# A nanobody interface on a bacterial Rho RNA-BD domain-containing protein

The target was a bacterial Rho RNA-BD domain-containing protein, possibly a single domain of it. The site combined a helical face, neighboring loops and an acidic strand. All structures and binding outcomes here were computed, and none was measured experimentally.

Target sequence: MTAITPDMPTMQLLKIANDNHVGAIQLSEQDRAFLITILKEKAQDELEYGEEVEFEKVRLVRRVTGAVSIFFEKDEPPKPAKKKAAAEG

Starting nanobody: QVQLAETGGGLVQPGGARTLSCAASESVSSLNSIGWYRQAPGKPRELVAEIYSDGRIIYGDSLKGRFTISRDNAANTVNLQMNNLAPEDTALYYCNAVKMKKKRFLSYWGQGTQVTVSS

Predicted structure:
């Protein structure tokens, strides 16, 4: 199991969060809660008010009020494009 | 804009070993991360191993110990050594890289190389 630490750069933490969200890695509830806590601290320390940063399906937001939020897109990946050969002959 | 090319796939017997290599179109040291994912049919893509720019390495949950990732800056490749392969390791293996550009993290993927473990 990968250890999550507060000294990790924000990009690494966002990538771990994205990977967990899409099922590419499995985090315990405890590790996921810790990850979210660290990401919020990073947002307070590194983002300007109203700024956000994202990686794939994860957005880390510093609101204009200074409050921090994390959003996850829950949509499945788009299905692969399938045959449209009939229109082309 | 980052192009990734995987090599080293193929058919291998159970218990066997294989090294995958990923060549990048940019210096590997300039990327925020580079690593390997895999996807078997009908399963979600899963992390195998990745190296971050600060040298930190993360392995997937069930693969640590049998697989080793390394960076070869002289060859500008990232290599995955896979040992004691089993049928459940059969998958399409993808190289992935992340680079920050203008406060955005952009993810790049190779086309993948197939590893098939069969008796």
């Amino acid at each position: 199991m990968t250890a999550i630490t507060p000294d990790m750069p924000t990009m690494q933490l966002l990538k771990i969060a994205n990977d967990n969200h899409v099922g590419a890695i499995q985090l315990s509830e405890q590790d996921r809660a810790f990850l979210i806590t660290i990401l919020k601290e990073k947002a307070q320390d590194e983002l300007e008010y109203g700024e956000e940063v994202e990686f794939e399906k994860v957005r880390l937001v510093r609101r204009v009020t200074g409050a921090v939020s994390i959003f996850f897109e829950k949509d499945e990946p788009p299905k692969p494009a399938k045959k449209k050969a009939a229109a082309e002959g | 804009q980052v192009q990734l090319a995987e090599t080293g796939g193929g058919l291998v017997q159970p218990g066997g070993a294989r090294t995958l290599s990923c060549a990048a179109s940019e210096s590997v040291s300039s990327l925020n991360s580079i690593g390997w994912y895999r996807q078997a049919p009908g399963k979600p893509r899963e992390l195998v191993a990745e190296i971050y720019s600060d040298g930190r390495i993360i392995y997937g949950d069930s693969l640590k110990g049998r697989f080793t990732i390394s960076r070869d800056n002289a060859a500008n490749t990232v290599n995955l050594q896979m040992n004691n392969l089993a049928p459940e390791d059969t998958a399409l293996y993808y190289c992935n890289a992340v680079k920050m550009k203008k406060k955005r993290f952009l993810s790049y993927w190779g086309q993948g190389t197939q590893v098939t473990v069969s008796s």

Residues are numbered sequentially along each chain, without an antibody numbering scheme. The target's helix presented M11, Q12, K15, I16 and D19 to the nanobody, whose framework met the target's A24–Q26 loop and whose CDR3 reached the strand carrying E51, E54 and F55. All mutations were in the nanobody, and each variant was compared with its parent, the best design up to that point.

## CDR2 and the helical face

Y52F with K102Y gave a predicted gain and became the parent. F52 kept the tyrosine's contacts with target M11 and Q12 but no longer touched K15. Position 102 had no steady contact before or after, and nanobody K103 lost its packing against target E51. These contacts did not explain the gain.

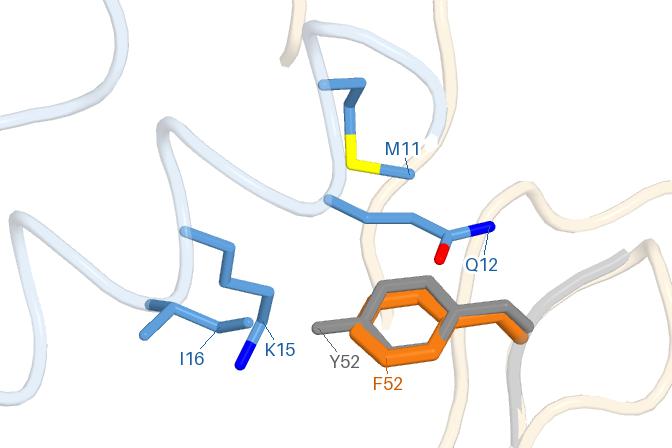
Y52F near target M11, Q12, K15 and I16, with the old side chain gray, the new one orange and target residues blue. These views use one predicted model apiece and draw its polar contacts as dashes; the description keeps to bonds found in a majority of the models.

E50Y with S107Y was disfavored by the calculation. E50 had formed a salt bridge with target K15, and S107 had lain against F55 while hydrogen-bonding to E56. The nanobody adopted a different pose, with Y50 against target P6 and F34, and Y107 against P6 and D7 and hydrogen-bonded to K42. The original site may not have accommodated the larger rings.

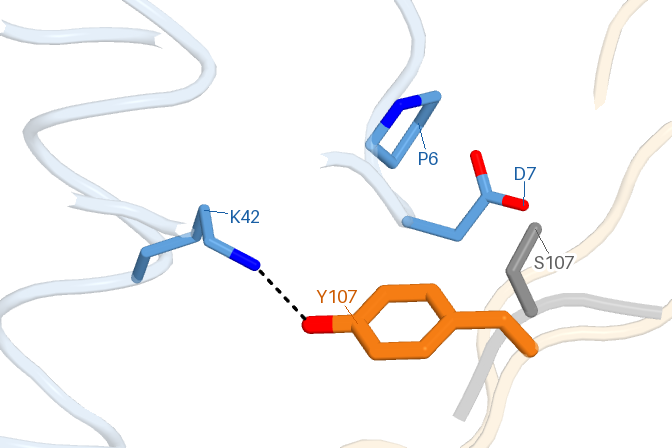
S107Y near target P6, D7 and K42, with the old nanobody laid onto the new pose.

N32D, I58R and K103R together produced a predicted gain and were carried forward. R58 retained the isoleucine's packing against target T2 and I16 and added a salt bridge to D19, despite the nearby positive K15. Arginine plausibly suited this spot because its long stem can pack while its tip pairs with an acid. R103 formed a salt bridge with target E51, whereas D32 only grazed M11, which N32 had rested against. Nanobody N96 also gained a hydrogen bond to target K15, and nanobody E46 a contact with A24.

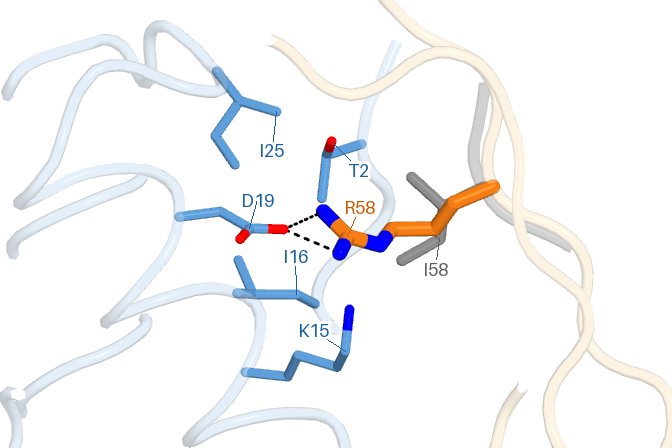
I58R among target T2, K15, I16, D19 and I25.

## Around K15 and the acidic strand

The calculation strongly disfavored F52R, N96L and S107G. No reliable pose emerged. The mutations removed the ring beside target M11 and Q12, a hydrogen-bond partner of K15 and the side chain touching F55 and E56. Any of these could have mattered.

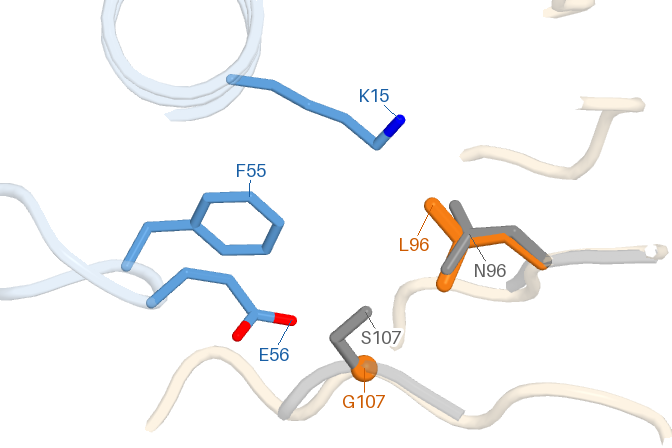
S107G and N96L near target K15, F55 and E56, with the variant laid onto the parent's pose.

A large predicted loss followed E50P, Y59R and R103K, and the complex could not be modelled with confidence. Proline removed the acid paired with target K15 and may have distorted the nanobody's strand. Y59 had only brushed target M1, and lysine at 103 had been compatible with the earlier pose, making E50P the likeliest cause.

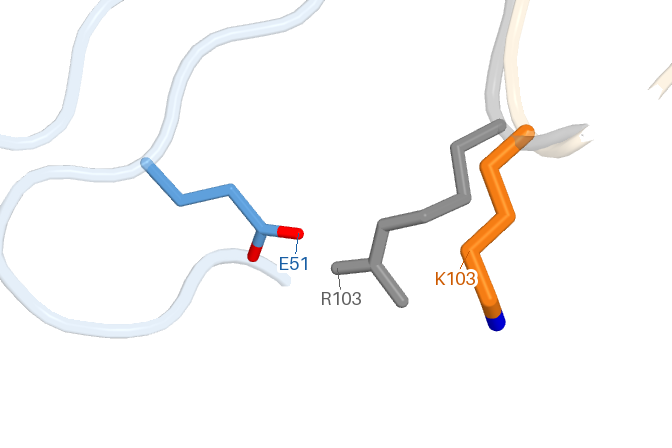
R103K near target E51, with the variant laid onto the parent's pose.

Y102K with R104K left the prediction essentially unchanged, and the parent was kept. Position 102 remained without a steady partner. K104 formed a salt bridge to target E54, which R104 had made in the starting design but not in the parent. This ion pair brought no evident benefit, perhaps because water competes well for charges at an interface's edge.

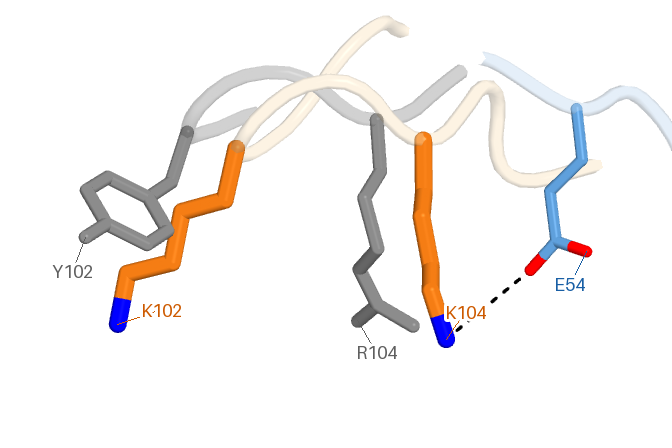
R104K and Y102K, with target E54.

## The N-terminal loop and the helix

D32E, D54T and R58G led to a large predicted loss. E32 settled against target M11, and T54 preserved the hydrogen bond to Q12 while touching P9. G58, however, merely grazed T2 and gave up both the I16 packing and the D19 salt bridge. Nanobody F52 gained contact with K15, but the R56–D7, N96–K15 and E46–A24 links to the target disappeared. Removing the side chain at 58 probably loosened this face.

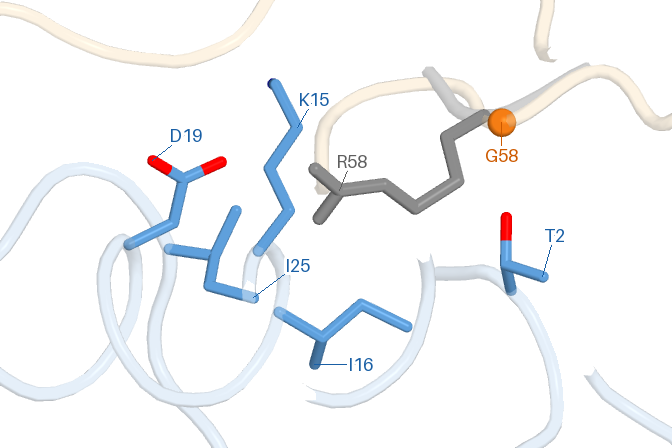
R58G among target T2, K15, I16, D19 and I25.

F52Y, R103N and S107Y were heavily disfavored by the calculation. The pose became uncertain. Asparagine could not reproduce the salt bridge to target E51, and tyrosine at 107 may have crowded F55 and E56. Y52 had fitted the starting interface and was a less likely cause.

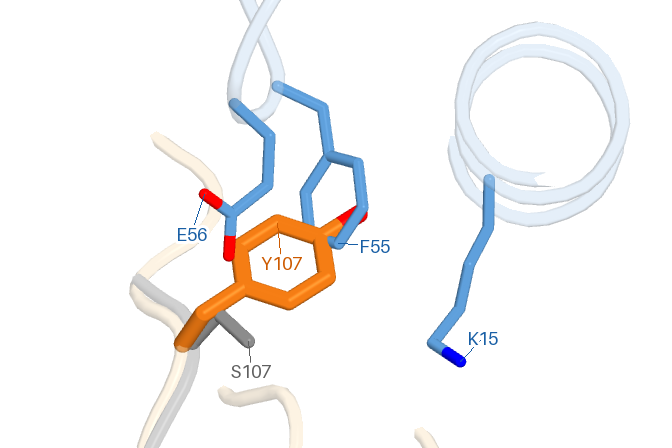
S107Y near target K15, F55 and E56, with the variant laid onto the parent's pose.

E50D, F52Y and F105W were predicted to be neutral and were not adopted. D50 kept the salt bridge to target K15, and Y52 still covered M11 and Q12. W105 added L14 to the phenylalanine's contacts with target M11 and V53. A hydrogen bond to K15 passed from nanobody Y37 to S33. Preserving the acid and both aromatic groups apparently preserved the interface.

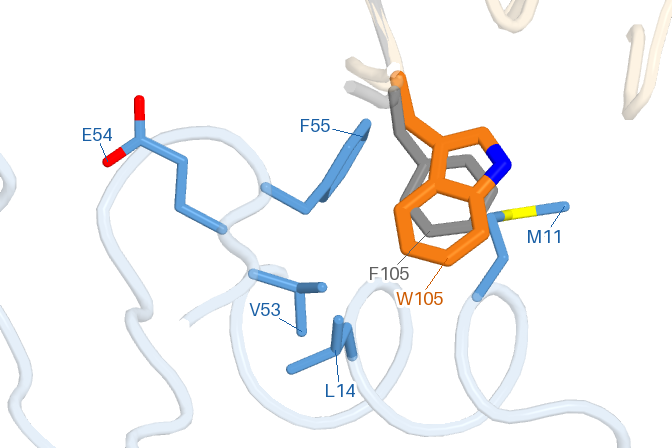
F105W among target M11, L14, V53, E54 and F55.

For R58V, N96D and R103Y, the calculation returned a large loss. No dependable pose was found. Valine and tyrosine could not form the salt bridges to target D19 and E51. An aspartate at 96 might have paired with K15, but its own effect could not be separated.

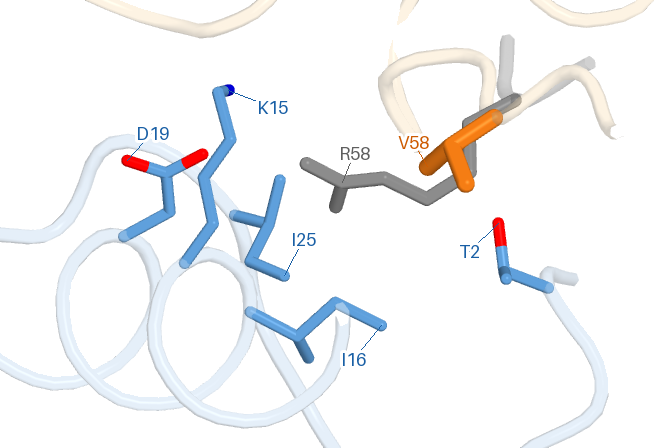
R58V among target T2, K15, I16, D19 and I25.

## The nonpolar patch at M11 and F55

S33D, R56K and V98N were strongly disfavored by the calculation. D33 turned a marginal contact with target K15 into a salt bridge, but K56 lost the arginine's bridge to D7 and only skimmed M8 and Q12. N98 retained F55 while losing the valine's contacts with M11 and K15. Nanobody F105 and S107 also lost their packing against target V53 and F55, respectively. A polar amide may have suited this patch poorly, and the new ion pair did not compensate for the losses.

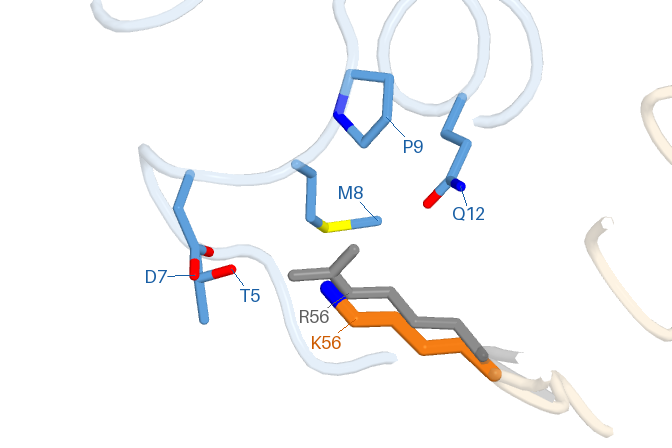
R56K near target D7, M8, P9 and Q12.

E50P, F52N and F105V incurred a large predicted loss. The model could not place the nanobody reliably. The variant lacked the acid facing target K15 and both rings flanking M11, so lost charge pairing, reduced nonpolar contact and backbone strain were all possible causes.

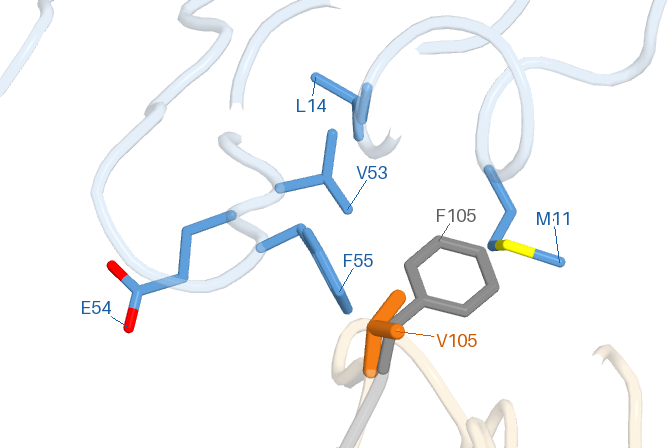
F105V near target M11, L14, V53 and F55, with the variant laid onto the parent's pose.

Y59H, M100R and S107M were favored by the calculation and formed the new parent. M107 gave up the serine's hydrogen bond to target E56 but lay against K15, F55 and E56. Its flexible, nonpolar chain may have fitted between them better than tyrosine could. H59 grazed target T2 as well as M1, position 100 still had no steady contact, and nanobody F105 lost its contact with V53. M107 offered the clearest explanation, although it was not tested alone.

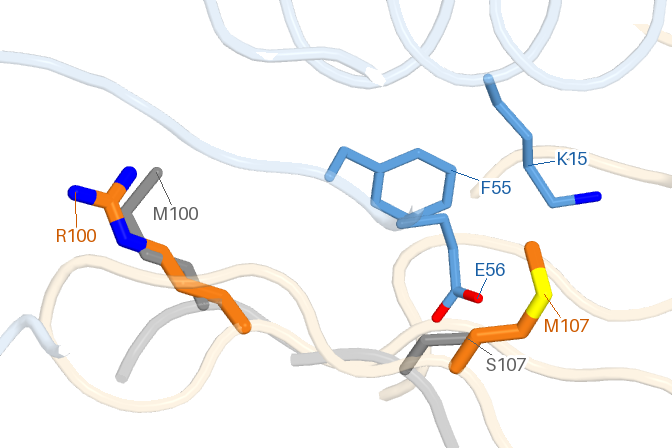
S107M and M100R, with target K15, F55 and E56.

## The charged pair K15 and D19

A large predicted loss accompanied E50Q, F52Y and Y102I. The pose was unresolved. Tyrosine at 52 had been tolerated earlier, and Y102 had no steady target contact. This pointed to E50Q, which kept the side chain's size but removed the charge paired with target K15.

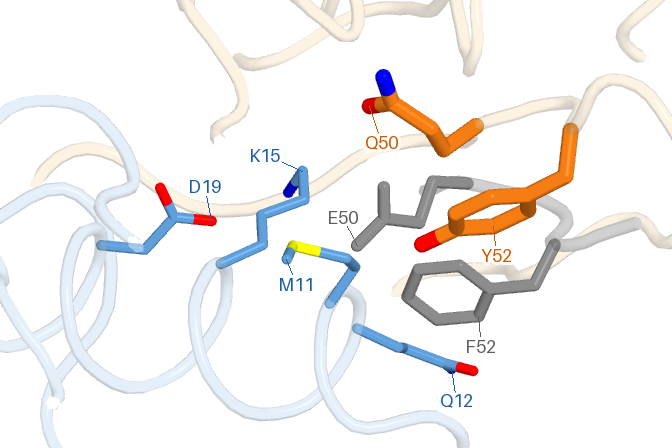
F52Y and E50Q near target M11, Q12, K15 and D19.

The calculation heavily disfavored R58K with R103L. It yielded no trustworthy pose. R103 only grazed target E51 in this parent, whereas R58 contacted T2, I16 and D19. Lysine kept the charge but may have lacked the reach and broad hydrogen-bonding tip of arginine.

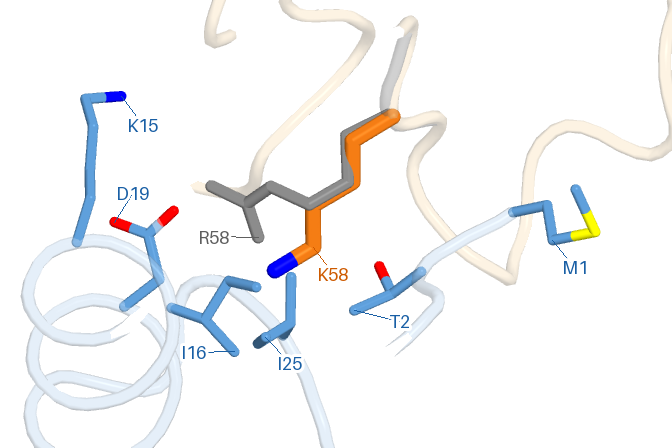
R58K near target T2, K15, I16 and D19, with the variant laid onto the parent's pose.

D54Y, R58K and K101D gave a large predicted loss. The complex again remained uncertain. Besides altering position 58, the variant replaced the aspartate hydrogen-bonded to target Q12 with a bulky ring. K101 had no steady contact, but reversing its charge may have been unfavorable near the target's acidic strand.

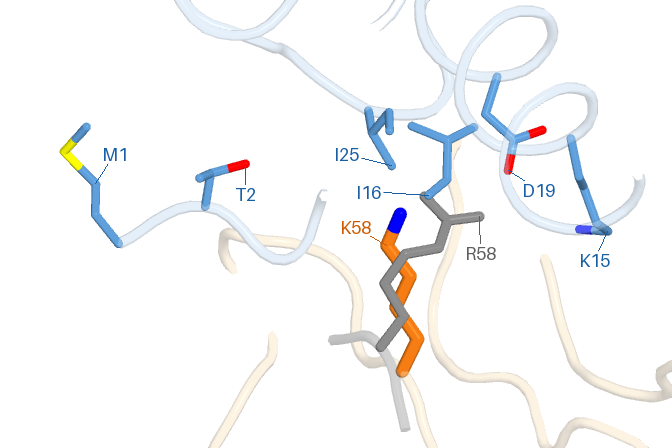
R58K among target M1, T2, K15, I16 and D19.

## What the predictions favored

The best design carried N32D, Y52F, I58R, Y59H, M100R, K102Y, K103R and S107M. The calculation favored it by a wide margin over the start and modelled its interface confidently.

Final nanobody: QVQLAETGGGLVQPGGARTLSCAASESVSSLDSIGWYRQAPGKPRELVAEIFSDGRIRHGDSLKGRFTISRDNAANTVNLQMNNLAPEDTALYYCNAVKRKYRRFLMYWGQGTQVTVSS

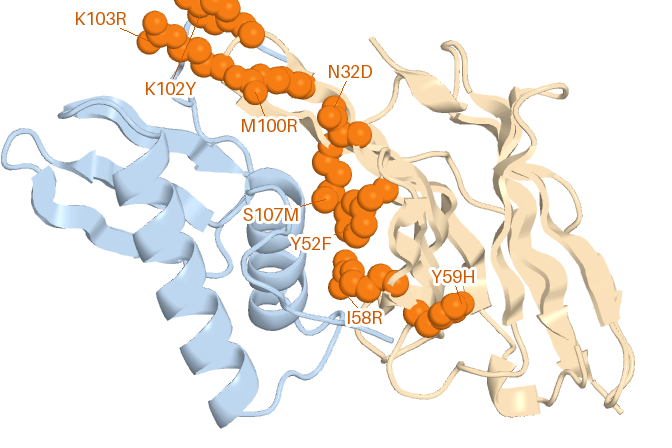
The final complex, with the target pale blue, the nanobody pale orange and side chains differing from the start as orange spheres.

Because mutations came in groups, preferences at single positions remained inferences. The predictions favored an acid at nanobody position 50 opposite target K15, supported by hydrogen bonds from Y37 and N96. They favored arginines at 58 and 56 for target D19 and D7, and a small hydrogen-bonding residue at 54 for Q12. The target's M11 and F55 patch was best met by aromatic rings at 52 and 105, valine at 98 and methionine at 107. The unmutated framework residues L47 and D61 held the backbone of target A24 and Q26.

Variants were disfavored when they removed the charge at 50, replaced R58 even with lysine, or put tyrosine or glycine at 107. So were those with nonaromatic residues at 52 or 105 or asparagine at 98. Additional salt bridges were not enough in themselves: the predictions favored charge pairing at K15 and D19 combined with intact nonpolar packing around M11 and F55.